Interviewer: A histidine sits among the hydrophobic strand residues of this site. What protein is it in?

Designer: The molybdopterin synthase sulfur carrier subunit from Chloroflexota, the target of a 92-residue minibinder. All structures and outcomes here are computed predictions, with no binding measured.

Interviewer: The target sequence is: MPTLFIPIEMRKLTNGAKSIEVAGITLRDAVSELNGLFPGIQDEIFSGTRIRPGLAAVIDGEQTVEGPRAKLKINSEVHFLKPISGGC

The starting binder is: SSYEYDVYDKDGNLLLSLTVKKGKPGFLKRDDDDDVVVFLDKKGKLFSDFPDGPVELKQRGNKLDAYLKNPDAKTAKKILKIIIEVLKKAEQ

Take F39Y+S48I+K58F. Binder F39 rests against target V58, G61 and L81, S48 pairs backbones with target K82, and K58 grazes target S85. How would you classify this mutant?

Designer: Affinity-enhancing, by prediction, so it becomes the reference, the design that further substitutions build on. Y39 hydrogen-bonds to the backbone of target Q63, I48 keeps its pairing and joins binder Q59 against target I84, and F58 meets target S85. Any of these could contribute.

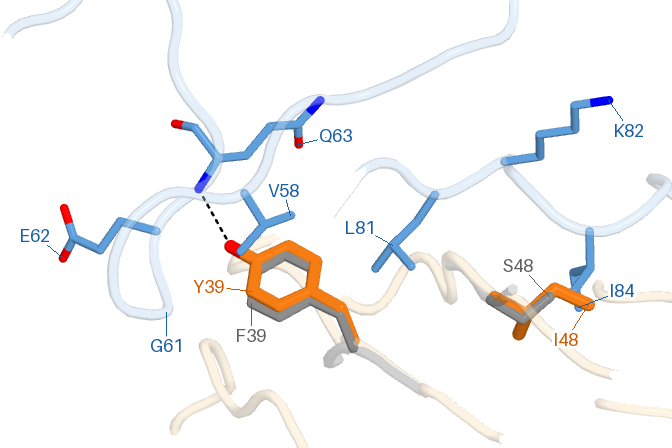
F39Y and S48I near target Q63, K82 and I84, with old side chains gray, new ones orange and target residues blue. Each close-up shows one of several predicted models, with close polar atoms joined by dashes; some don't hold up in repeat predictions, and the text doesn't count them.

Interviewer: In R30Y+L57Q+F58R, the original R30 touches target F5 and H79 and salt-bridges target E77, while L57 and F58 cover target I84 and S85. Does binding improve on the reference?

Designer: No, predicted binding declines sharply, with no reliable placement. Losing both a charge pair and hydrophobic packing may be responsible.

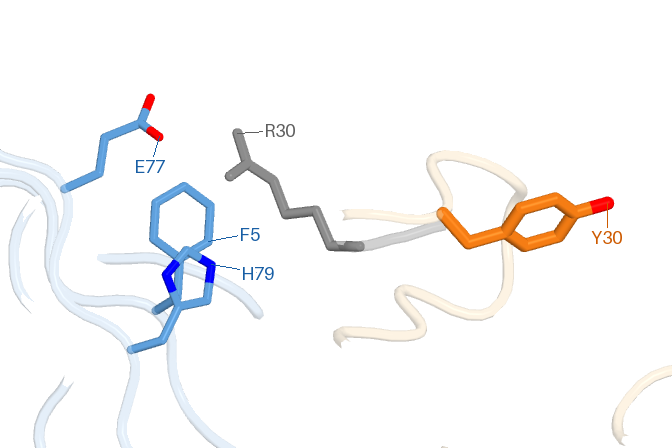
R30Y beside target F5, E77 and H79.

Interviewer: Is D35E+D41E favourable? D35 salt-bridges target R11 and K18, and D41 brushes target Q63.

Designer: Strongly unfavourable in the prediction, which finds no convincing complex. Both charges survive, so side-chain length may matter.

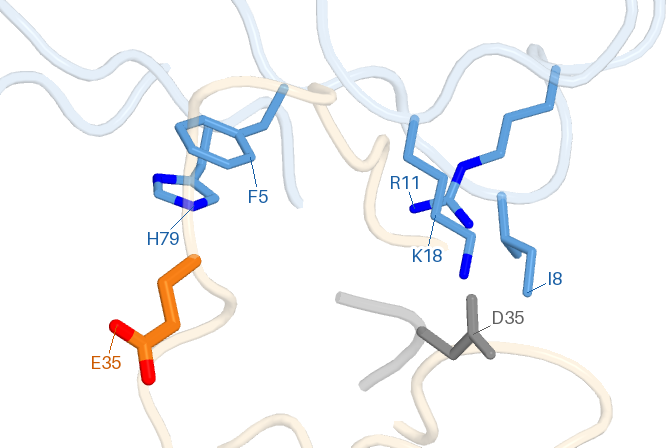
D35E overlaid on the reference pose, near target R11 and K18.

Interviewer: D34S+D35K changes that same bridging aspartate and D34, which touches target F5 and has a backbone hydrogen bond with target R11. Does recognition improve?

Designer: No, modelled recognition worsens greatly, and the binder's position becomes uncertain. A lysine facing two positive target residues is probably repelled.

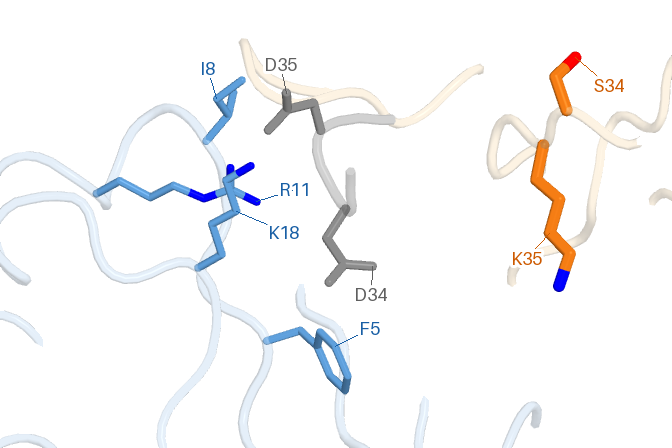
D34S and D35K on the reference pose, near target F5, R11 and K18.

Interviewer: Does D35N+F50V strengthen binding? D35 holds those salt bridges, and F50 skims target I8.

Designer: No, predicted binding gets much weaker, without a dependable pose. Asparagine has aspartate's size but no charge. Position 35 may need both, though each of its substitutions comes with another.

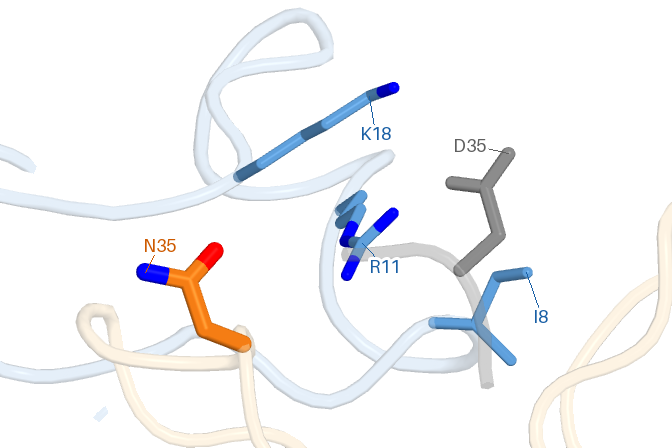
D35N on the reference pose, near target I8, R11 and K18.

Interviewer: Classify Y39N+I48M+F58N. Y39 contacts target V58, Q63 and L81, I48 target K82 and I84, and F58 target S85.

Designer: Strongly affinity-reducing, as computed, with no clear docking. Two small polar side chains probably cannot cover what the rings cover.

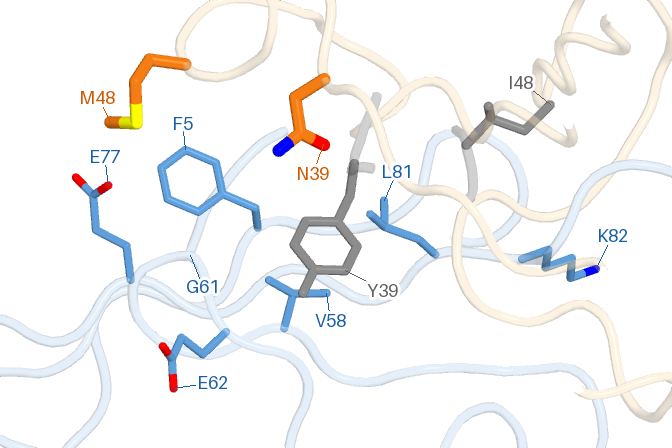
Y39N and I48M on the reference pose, near target V58, L81 and K82.

Interviewer: Does D41N+K43N+L57I bind better than the reference? D41 grazes target Q63, K43 has no lasting contact, and L57 leans on target I84.

Designer: No, predicted binding falls steeply, and no trustworthy pose emerges. The contacts do not explain so large an effect from such mild substitutions.

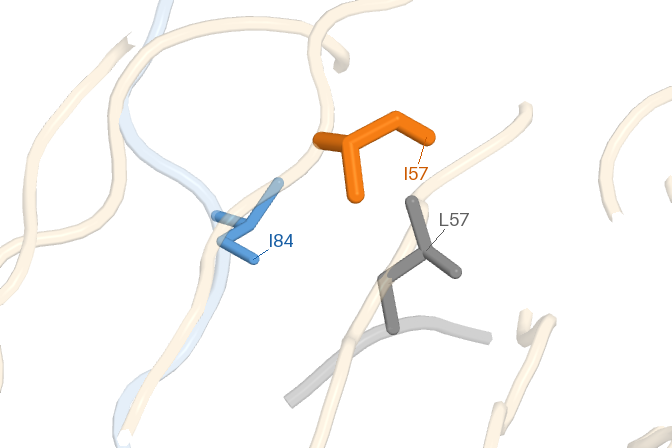
L57I on the reference pose, beside target I84.

Interviewer: Is R30N+F47W+I48F favourable? R30 engages target F5, E77 and H79. F47 sits on target A56 and L81 through P83, and I48 meets target K82 and I84.

Designer: It is predicted to be very unfavourable. W47 keeps its partners and F48 packs more widely, but N30 disengages. Binder F27 replaces L28 against target V58 and H79, and D33 loses its bond to target K18. That suggests a shifted fit.

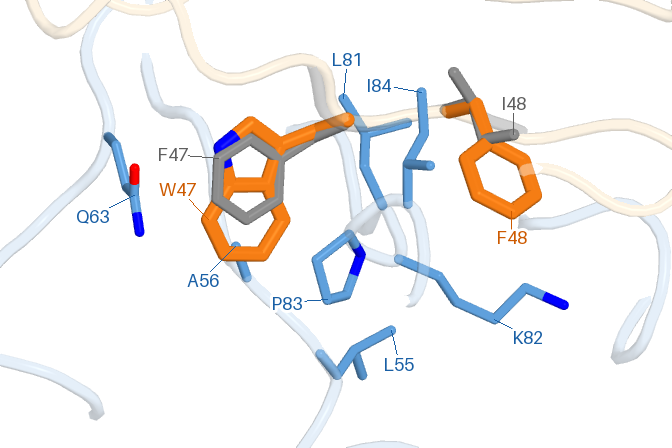
F47W and I48F near target A56, L81, K82, P83 and I84.

Interviewer: L28 lies against target V58 and H79, R30 bridges to target E77, and F58 covers target S85. Does L28H+R30F+F58T improve recognition?

Designer: No, computed recognition is far worse. H28 and F30 make no stable contact, and T58 scarcely reaches the target. Binder F27 again moves in, while Y39 loses its hydrogen bond, so the disturbance seems to spread across the sheet.

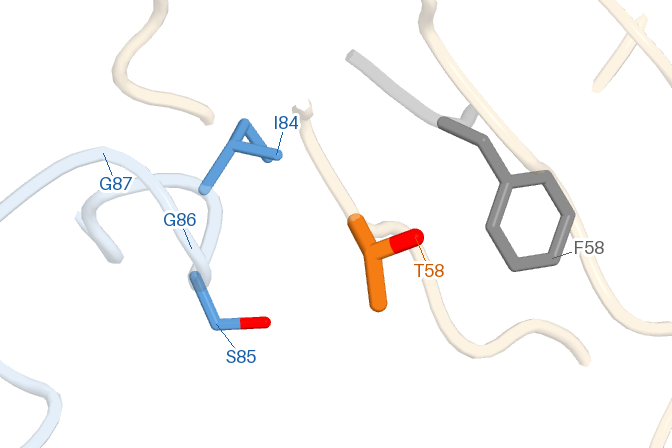
F58T near target I84 and S85.

Interviewer: Does D34L+I48L+F58Y strengthen binding? D34 contacts target F5 and R11, while I48 and F58 lie along target K82, I84 and S85.

Designer: No, predicted binding gets weaker. L48 preserves its contacts, but L34 detaches and Y58 touches only lightly. Binder D33 and D35 both release target K18, although D35 gains target I8. A rearranged loop may account for the decline.

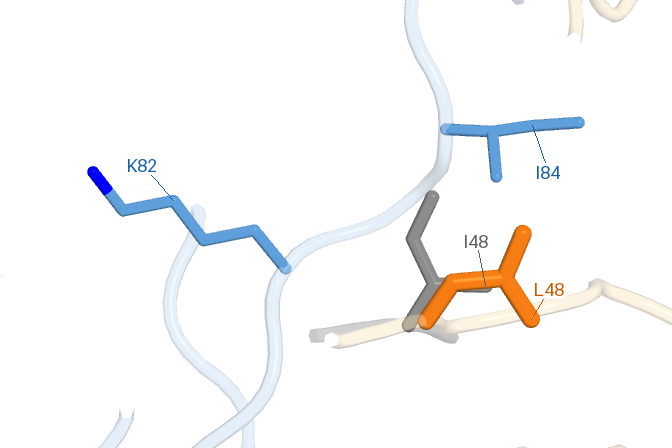
I48L beside target K82 and I84.

Interviewer: How do you classify R30Y+F58Y, which replaces the partners of target E77 and S85?

Designer: Heavily affinity-reducing in the prediction, with the pose unresolved. Every replacement of R30 accompanies a large decline, which suggests its salt bridge matters, though none isolates it.

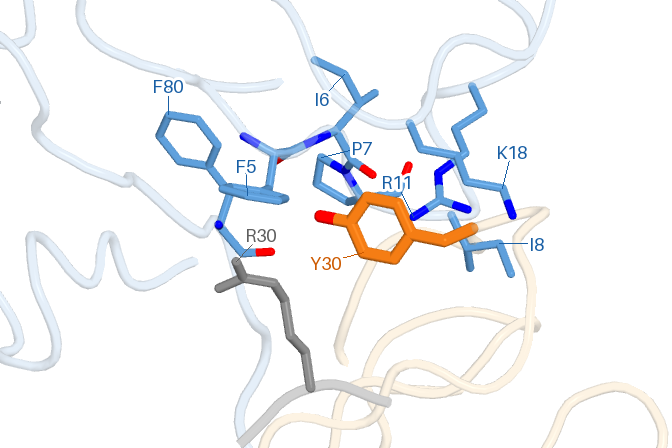
R30Y on the reference pose, with target F5, R11 and K18.

Interviewer: Does Y39E+D41N+L64A improve on the reference? Y39 covers target V58 and L81 and bonds to target Q63. D41 and L64 just brush target Q63 and I84, respectively.

Designer: No, expected binding drops greatly, with no credible arrangement. Glutamate plausibly suits that hydrophobic patch poorly.

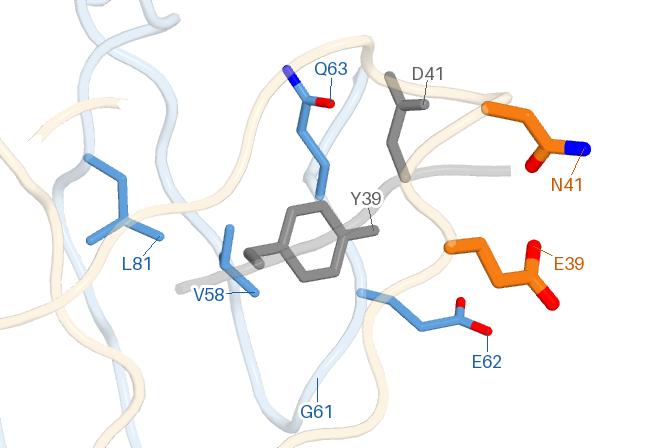
Y39E and D41N on the reference pose, near target V58, Q63 and L81.

Interviewer: Is G26D+R60K favourable? G26 lightly touches target G61, and R60 skims target G87 and C88.

Designer: Favourable, as predicted, and both substitutions enter the reference. D26 rests against target E62 despite their like charges, and K60 has no lasting contact. Added packing might help, but the contacts leave the gain largely unexplained.

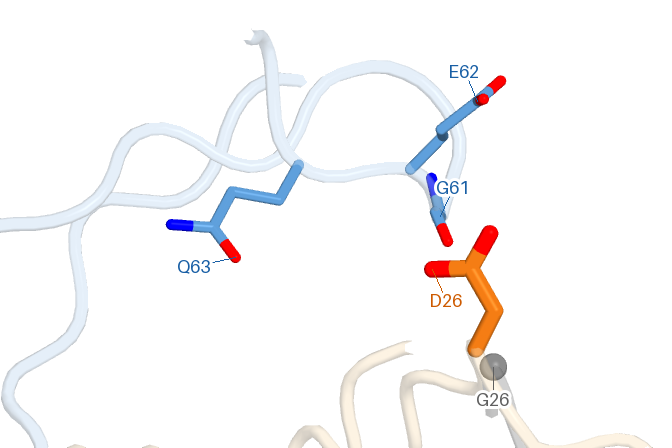
G26D near target G61, E62 and Q63.

Interviewer: Does L28M+D33Y improve recognition? L28 contacts target V58 and H79, and D33 has a backbone hydrogen bond with target K18.

Designer: No, modelled recognition worsens severely, leaving the placement doubtful. Flexible methionine may fit less snugly, or a bulky ring may distort the acidic loop.

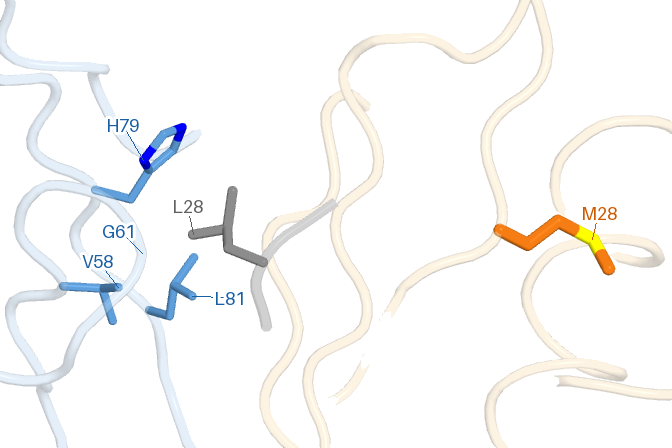
L28M on the reference pose, near target V58 and H79.

Interviewer: Does L46Q+F50W strengthen binding? L46 pairs backbones with target I84 and nestles against it, while F50 grazes target I8.

Designer: No, predicted binding is much weaker, with no settled pose. Glutamine could still make the backbone bond, so lost hydrophobic contact or tryptophan's bulk seems the likelier cause.

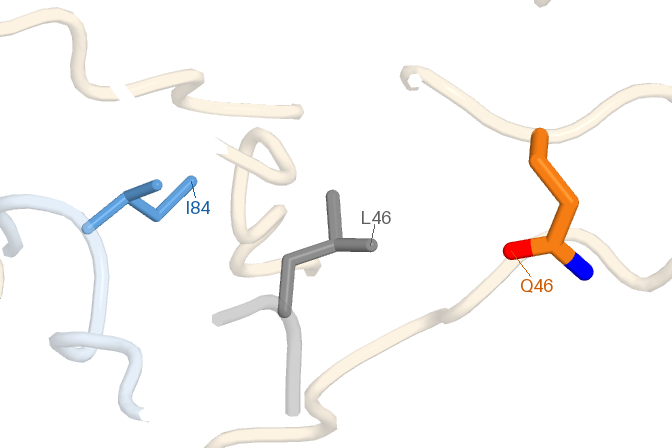
L46Q on the reference pose, beside target I84.

Interviewer: Classify D26E+V37E+F58L. D26 touches target E62, V37 target H79 and L81, and F58 target S85.

Designer: Sharply affinity-reducing, as computed, and the complex is poorly defined. Burying a charge against target L81 could be costly, though the other substitutions may share the blame.

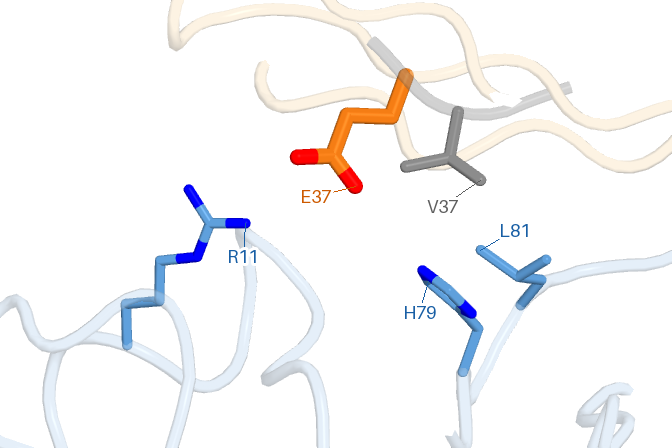
V37E near target R11, H79 and L81.

Interviewer: Does V37T+L64I+K78R bind better than the reference? V37 sits on target H79 and L81, L64 brushes target I84, and K78 has no regular contact.

Designer: Yes, predicted binding improves, and this mutant becomes the reference. T37 keeps both contacts, probably because threonine, unlike glutamate, is uncharged and shaped like valine. Neither I64 nor R78 steadily touches the target, so the source of the gain is unclear.

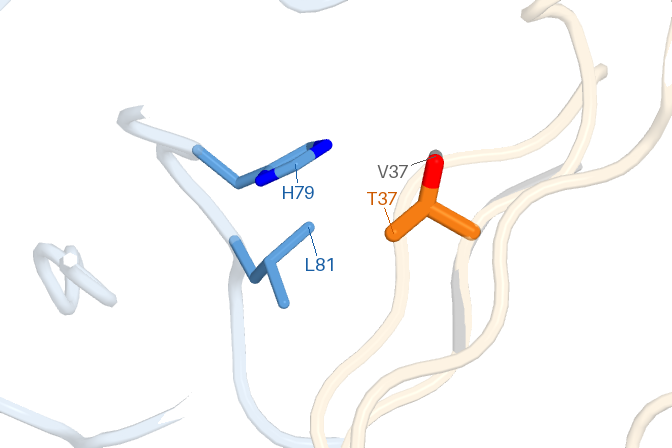
V37T beside target H79 and L81.

Interviewer: Which design is best overall?

Designer: The one carrying G26D+V37T+F39Y+S48I+K58F+R60K+L64I+K78R. Its predicted binding is far better than the starting binder's, and its interface is modelled with confidence.

Its sequence is: SSYEYDVYDKDGNLLLSLTVKKGKPDFLKRDDDDDVTVYLDKKGKLFIDFPDGPVELFQKGNKIDAYLKNPDAKTAKRILKIIIEVLKKAEQ

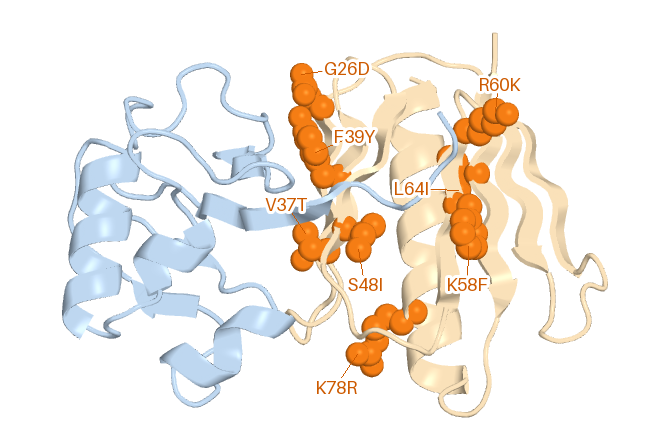
The final complex, with the target pale blue, the binder pale orange and side chains that differ from the start as orange spheres.

Interviewer: What does this target want from a binder?

Designer: The predictions favour a strand that pairs backbones with target K82 and I84 through binder positions 48 and 46. Hydrophobic side chains surround it: L46, I48 and L57 on target I84, F47 over target A56 and L81 through P83, and F58 on target S85.

Across target V58, H79 and L81, they favour leucine at binder position 28, a small uncharged branched residue at 37, and tyrosine at 39, which also bonds to target Q63. Charges are best matched, with binder R30 facing target E77, and the binder's D33 to D35 loop facing target R11 and K18.

They disfavour mutants that put acids on the hydrophobic patch, swap packing leucines or rings for polar side chains, replace R30, or alter the aspartate loop, even conservatively. Since every mutant combines substitutions, each preference at a single position remains an inference.